The nanobody covered a largely hydrophobic stretch of strand and loop, bordered by glutamates, on the ribosome maturation factor RimM from Muribaculaceae. All structures and binding effects described here were computed, and only experiments could confirm them.

The target sequence, possibly a single domain of the protein, was: MIKASELTAIGAIIKPHGVKGEMVINLRDDRIDIERTECIVMDIDGIYVPFFIENVRQKGRESYIIAIEGITSDTAAAEFNGKTVYALREHMAEMTDESDDGFYASDLIGFKAVKPDGTAIGVIDGIEDSTINVLAIIHADNDRTVYMPLADEFITDIDPDRQIITFDAPDGIESL

The starting nanobody, numbered sequentially rather than by an antibody scheme, was: EVQLVESGGGLVQAGGSLRLSCVASGIDVELSLMAWYRQPPGNERDWVATIGSRRTAVADSVKGRFTVSRDNAKNTLYLQMNSLEPEDTATYYCWDAQYQIWGQGTLVTVSS

Here is the predicted structure of the unmutated complex.
């Protein structure tokens, strides 16, 4: 069984492209290079199903046109509209563009999460990335779990040498 | 018009081998992305193997024991199952990505 723990969300299928089964995919950020993988996973009727990518070409900064083996009509392609696209975690190293100074979400595991005034939130002990909205799983005081969005508008600083990340998020975001 | 018909299931002793067939009509297996799934009794349907035009993928739980292949002349997909274990007991299904259709399934029972 392919389990959700073996997968990370990398983007979503938007719409068919043309009449021969190609699709538009939007990736969750521009550092993911889908051209470096041959296999993606999608949820079909509650089952994680691997698909082989036949061709890929860039359409925009985070947009690509993909051809999936065996999908050869716009009617078949339309069945994938809105589906979250996953990659196997073991393949993510090949898909990451190392030209940026950014971090993989999983690189943040073990980091101390703090507020801008230095107040401790907790320690990141996991990443929830089964959706395109990636969350840090923070182990806080009293064994509480805090889910914090890994979004640029909330992250004010990352110190990799001290393994500290600073979140400036609205009150109550942790309870969502 | 599009149909997938599995066969070759049955009772086999642990350590034995079995070959499942999926005969397709209305599609061309040579040009298709197809897969085998299985549903153990009382459990959810689980991915076993996928075959495309140039490559295959096999679930870790059956890697080295199961092989997916096809015979394009017979328009047939195969699952060769070796070193069978009791936990391989399930109904096995063939699936096609283009039409997202399932066959009716074929039951494999592995006795200890």

The binder's framework residues Tyr37, Arg45 and Trp47 together covered target Ile47, Val49 and Pro50. CDR2 gathered around target Phe52 and Glu69, CDR1 reached target Phe51, and CDR3 extended to target Thr72 and Ala76. Each round mutated the best design so far, termed the baseline.

The first round introduced I51W in CDR2, where isoleucine only grazed target Phe52. The mutation was computed to be strongly unfavorable, and the binder could no longer be placed reliably. Since this position usually faces a nanobody's core, tryptophan may have disturbed the support beneath the loop.

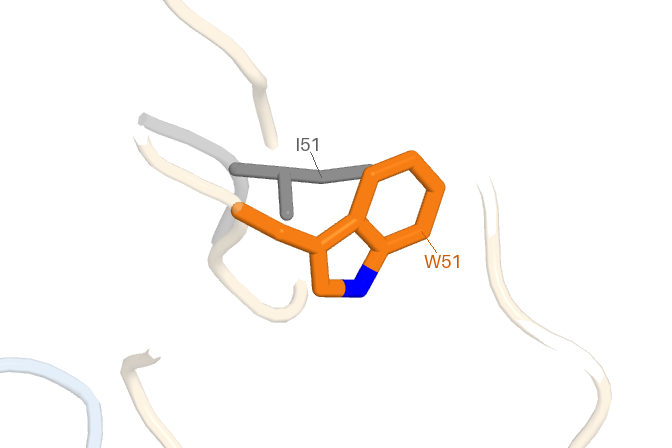
I51W is shown with the old side chain gray and the new one orange; target residues, blue in the close-ups, are too distant to appear here. In every panel, a dashed line is a polar contact in that particular model; the description keeps to bonds found in a majority of the models.

Round two combined G52S/A57M/Q98E. In CDR2, Gly52 lightly touched target Phe52 and Glu69, and Ala57 rested on that phenylalanine; in CDR3, Gln98 hydrogen-bonded to target Thr72. The combination was computed to be favorable and became the baseline. Binder Ser52 hydrogen-bonded to target Glu69, Met57 spanned target Pro50 and Phe52, and Glu98 bonded to the backbone and side chains of target Thr72 and Ser73. These gains probably outweighed losses elsewhere, although no mutation could be credited individually.

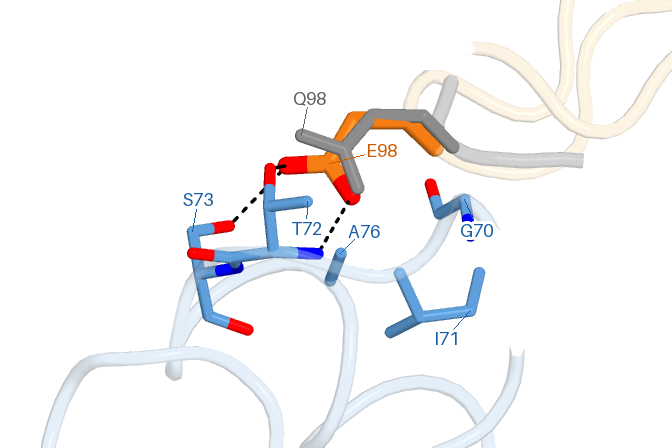
Q98E is shown beside target Thr72, Ser73 and Ala76.

Next, S52W replaced the serine lying against target Phe52 and Glu69. Its computed effect was highly unfavorable, leaving no dependable model of the complex. An indole ring probably could not fit where the small hydroxyl had bonded.

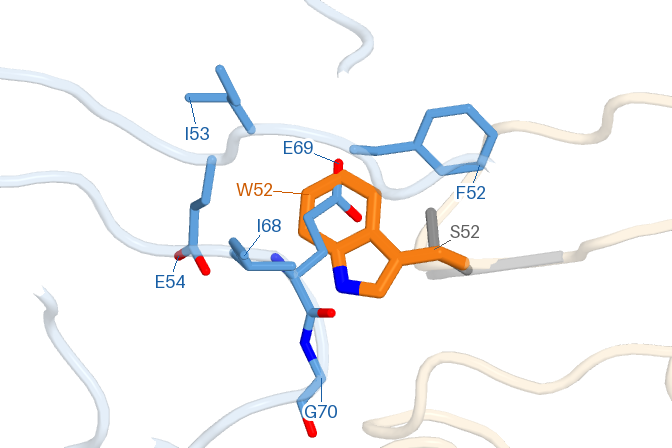
S52W is overlaid on the earlier pose near target Phe52 and Glu69.

Round four tested T56Q at a CDR2 position in marginal contact with target Phe52. It was computed to be favorable and was carried forward. Glutamine remained just as peripheral, while binder Trp47 gained packing on target Val49 and binder Arg55 lost its salt bridge to target Glu69. These shifts did not clearly explain the gain.

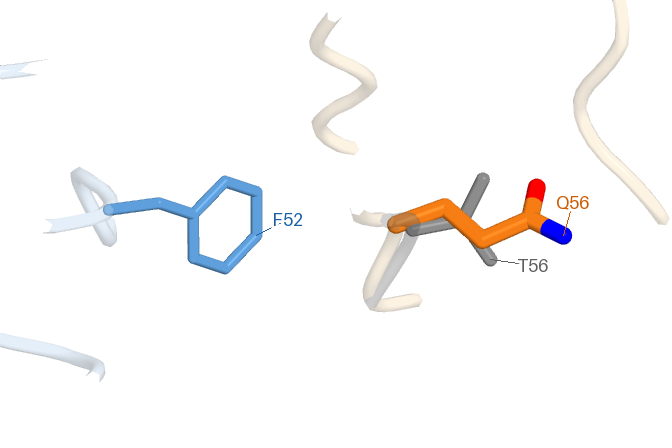
T56Q is shown with target Phe52.

In CDR1, L33F exchanged a leucine that sat against target Phe51 and Glu69. The computation found this strongly unfavorable and gave no reliable binding orientation. The site seemingly lacked room for a rigid aromatic ring, even though hydrophobic character was preserved.

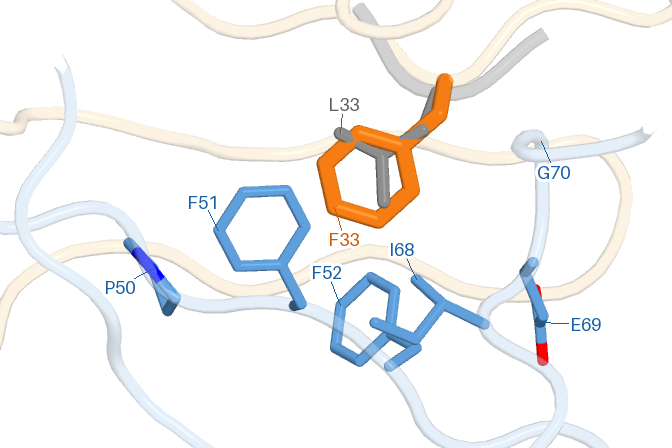
L33F appears beside target Phe51, Phe52 and Glu69.

Round six, L33Y/Q56M/M57D, changed the same leucine, the peripheral Gln56, and the methionine covering target Pro50 and Phe52. The set was computed to be very unfavorable, and the binder's position became uncertain. Tyrosine may have crowded the site as phenylalanine apparently had, while aspartate would have brought charge onto a nonpolar patch.

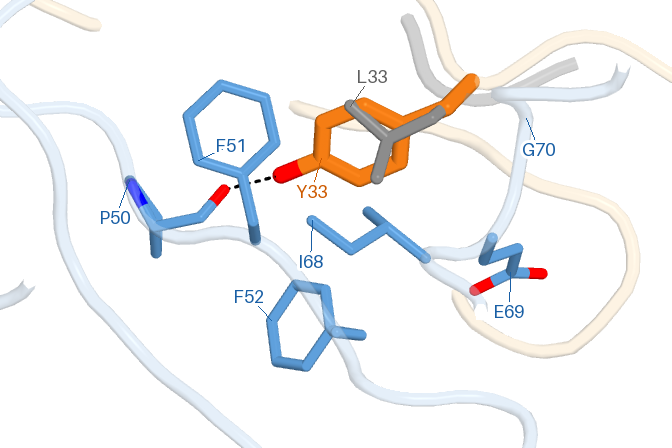
L33Y appears beside target Phe51, Phe52 and Glu69.

R54N then shortened a CDR2 arginine that skirted target Glu54 and Glu69. The computed effect was large and unfavorable. Asparagine kept only a glancing contact with target Glu69, although binder Arg55 regained its salt bridge there. Losing positive charge near the glutamates may have mattered, but the contacts did not account for so large a penalty.

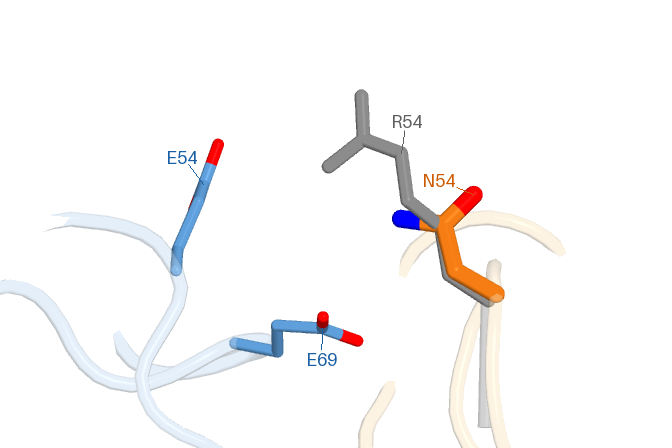
R54N is shown with target Glu54 and Glu69.

Round eight applied L31N/T50D/E98D. Binder Leu31 had brushed target Gly70, Thr50 had rested on target Phe52, and Glu98 had bonded to target Thr72 and Ser73. Together the mutations were computed to be strongly unfavorable, with no trustworthy complex emerging. Aspartate might have been costly to bury at position 50 or too short at position 98; the round could not distinguish these possibilities.

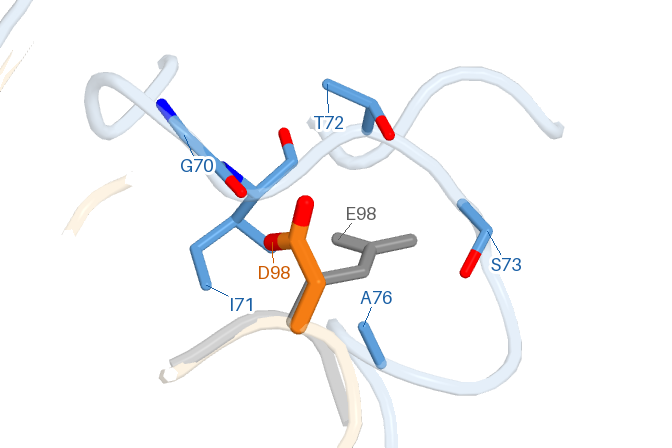
E98D is overlaid on the earlier pose near target Thr72 and Ser73.

In CDR3, Q100R replaced a glutamine lying against target Glu79. Computed to be favorable, it joined the baseline. Arginine preserved that packing and plausibly complemented the glutamate's charge, although this model showed no salt bridge between them. Elsewhere, binder Arg55 switched its salt bridge from target Glu38 to Glu69, and binder Met57 reached target Cys39.

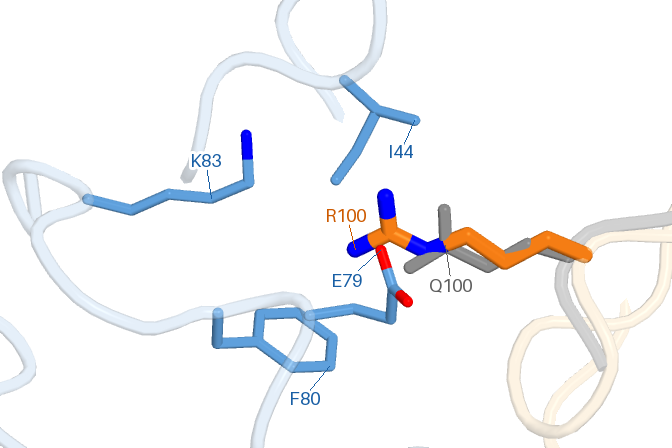
Q100R is shown among target Ile44, Glu79, Phe80 and Lys83.

Round ten, S52G/R54K/E98Q, paired two reversions with an exchange of basic residues. Binder Ser52 had been hydrogen-bonded and Arg54 now salt-bridged to target Glu69, while Glu98 engaged target Thr72 and Ser73. The result was computed to be unfavorable. The serine's bond, the salt bridge and the bonds to target Ser73 disappeared, and new backbone bonds from binder Ser53 and Lys54 to target Glu69 apparently did not compensate.

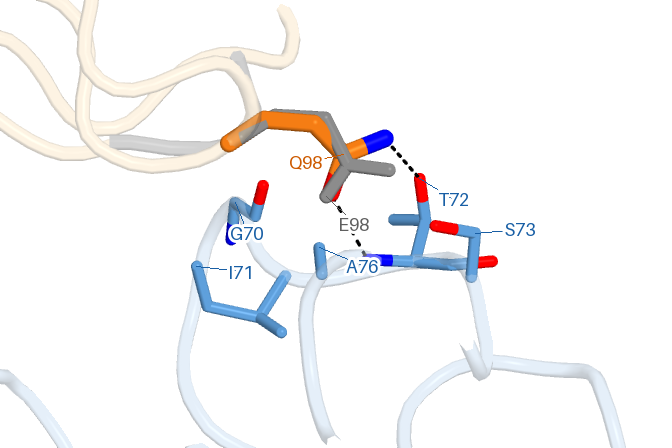
E98Q is shown beside target Thr72, Ser73 and Ala76.

M34L/S53P/R54T followed. Met34 in CDR1 had no persistent target contact, whereas binder Ser53 grazed target Glu69 and Arg54 paired with its charge. This combination was computed to be favorable and was retained. Binder Pro53 and Thr54 both packed against target Glu69, with the threonine hydrogen-bonding through backbone and side chain. Binder Leu34 stayed out of contact, and Trp95 lost its packing on target Phe51. Proline may have stiffened the loop in a suitable shape, and in this setting position 54 evidently needed no positive charge.

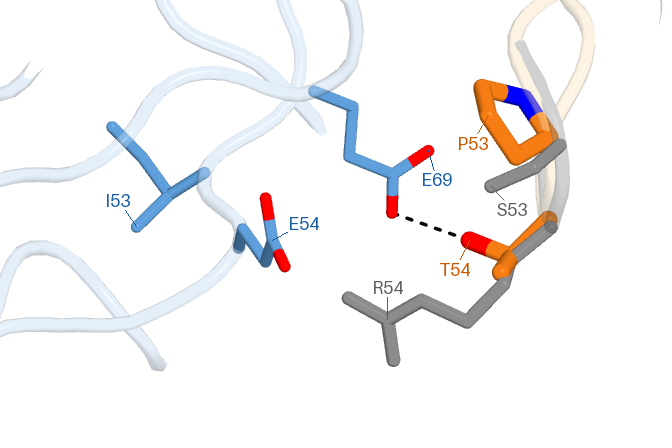
S53P/R54T is shown with target Ile53, Glu54 and Glu69.

Round twelve, S52D/A97V/E98P, altered the serine bonded to target Glu69, a CDR3 alanine bordering target Phe51 and Ile71, and the glutamate bonded to target Thr72 and Ser73. The computed outcome was severely unfavorable, and the interface could not be resolved with confidence. Aspartate probably repelled target Glu69, and proline could not have supplied the glutamate's hydrogen bonds.

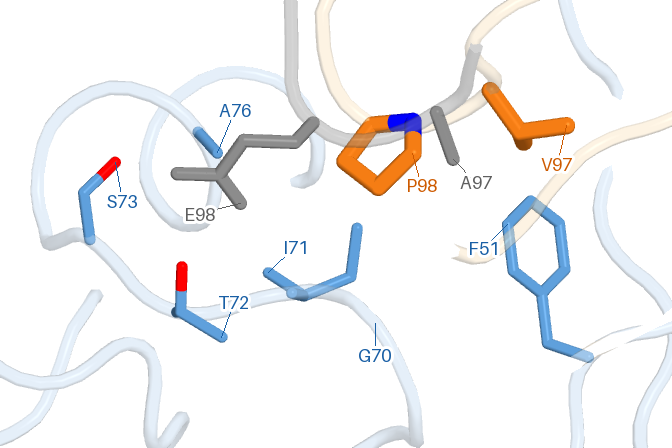
A97V/E98P is overlaid on the earlier pose near target Phe51, Ile71, Thr72 and Ser73.

R100E reversed the charge of an arginine that by now formed a salt bridge with target Glu79, while also lying near target Lys83. The reversal was computed to be strongly unfavorable. The new glutamate still lay against target Glu79, bringing like charges together, and binder Thr54 lost its backbone bond to target Glu69. Taken with Q100R, this suggested that the target's glutamate, more than its lysine, set the local charge preference.

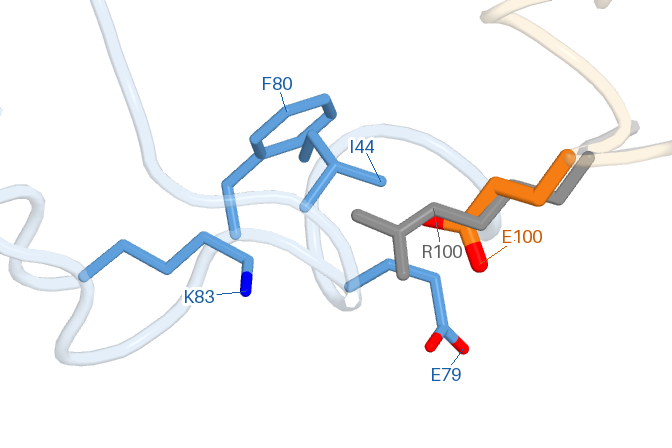
R100E is shown among target Ile44, Glu79, Phe80 and Lys83.

In round fourteen, T50D/P53Y/A97S changed the threonine on target Phe52, the proline on target Glu69 and the alanine near target Phe51 and Ile71. It was computed to be highly unfavorable and yielded no credible binding geometry. Charge against an aromatic face was again a possible cause, as was a reshaped CDR2, but neither was tested alone.

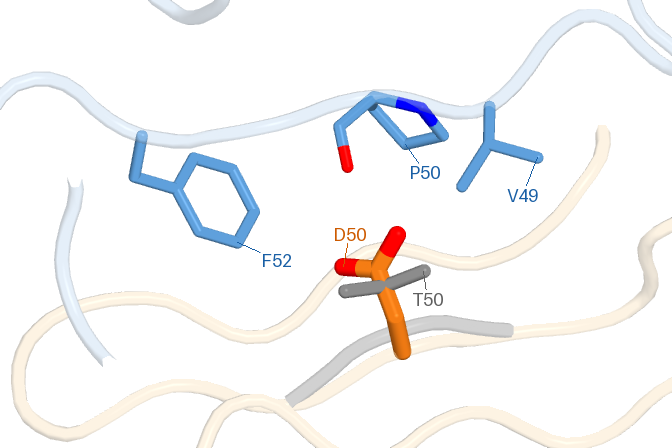
T50D is overlaid on the earlier pose near target Val49, Pro50 and Phe52.

L33I/S52R/R55G replaced binder residues that all contacted target Glu69. The leucine also touched target Phe51, the other two touched target Phe52, and the arginine bonded to the backbone of target Ile53. A strongly unfavorable effect was computed, with the binder's placement left in doubt. Despite its complementary charge, arginine may have been too bulky for position 52, as tryptophan had seemed to be.

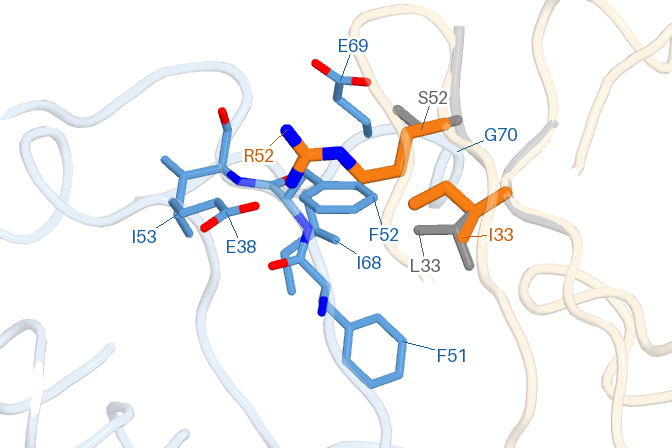
L33I/S52R is overlaid on the earlier pose near target Phe51, Phe52 and Glu69.

Round sixteen made R55N alone, changing the arginine that linked target Phe52, Ile53 and Glu69. The mutation was computed to be roughly neutral, and the baseline kept arginine. Asparagine still lay on target Phe52 and hydrogen-bonded to target Glu38 and Glu69. These bonds perhaps offset the loss of the salt bridge and of binder Met57's packing on target Cys39 and Phe52.

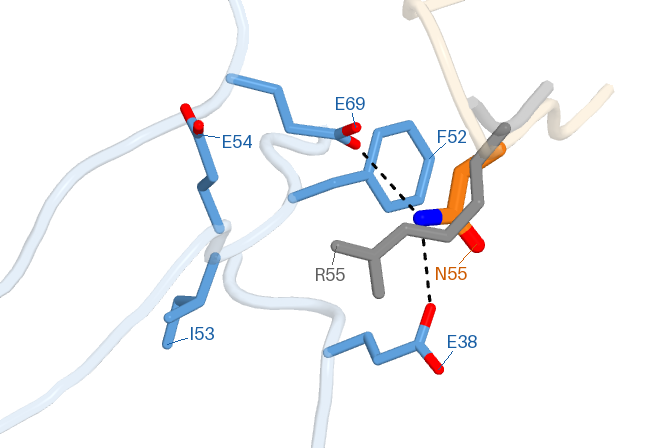
R55N is shown with target Glu38, Phe52, Ile53 and Glu69.

S32D/P53Y/W95Q involved a CDR1 serine at the edge of target Gly70, the proline on target Glu69, and a CDR3 tryptophan against target Ile44. The set was computed to be very unfavorable, and no well-defined complex resulted. Removing the tryptophan's broad hydrophobic surface could have been responsible, as could replacing the proline or adding charge near an acidic surface.

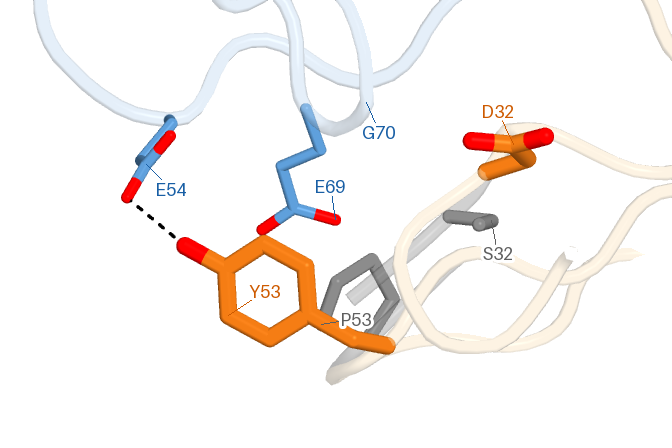
S32D/P53Y appears with target Glu54, Glu69 and Gly70.

Round eighteen combined L31Y/R55G/R100E, changing the leucine near target Gly70 and the arginines salt-bridged to target Glu69 and Glu79. It was computed to be unfavorable. Binder Tyr31 remained peripheral, Gly55 made almost no contact, and Glu100 faced the like charge of target Glu79. The penalty was smaller than for R100E alone, possibly because binder Trp47, Thr50 and Met57 found new packing on target Val49, Pro50 and Leu88, respectively.

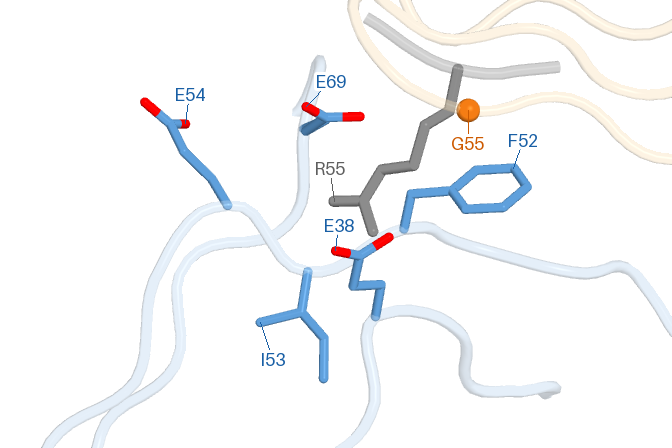
R55G is shown with target Glu38, Phe52, Ile53 and Glu69.

The best design overall was the baseline set in round eleven, M34L/G52S/S53P/R54T/T56Q/A57M/Q98E/Q100R. It was computed to be far more favorable than the start, and its interface was predicted with confidence.

Its sequence was: EVQLVESGGGLVQAGGSLRLSCVASGIDVELSLLAWYRQPPGNERDWVATISPTRQMVADSVKGRFTVSRDNAKNTLYLQMNSLEPEDTATYYCWDAEYRIWGQGTLVTVSS

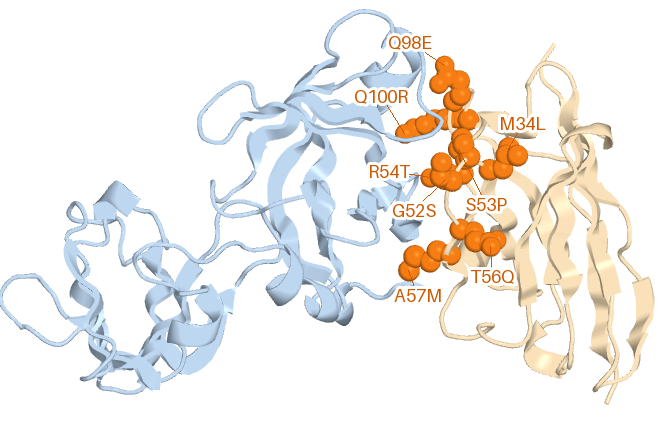
The final complex is shown with the target pale blue, the binder pale orange and side chains differing from the start as orange spheres.

Overall, the predictions favored a binder that covered the target's hydrophobic strand and met its margins with well-placed polar groups. Binder Tyr37 and Trp47, which were never varied, supplied packing alongside Leu33, Thr50, Met57 and Trp95. Around target Glu69, the preferred CDR2 combined a small hydrogen-bond donor at position 52, proline at 53, threonine at 54, and arginine or asparagine at 55. In CDR3, the predictions favored glutamate at 98 for target Thr72 and Ser73, and arginine at 100 opposite target Glu79. Single mutations argued against large aromatic residues at binder positions 33, 51 and 52, asparagine at 54, and negative charge at 100. Aspartate at binder positions 50, 52 or 57 and the loss of Trp95 also appeared worth avoiding, although that evidence came only from combined mutations.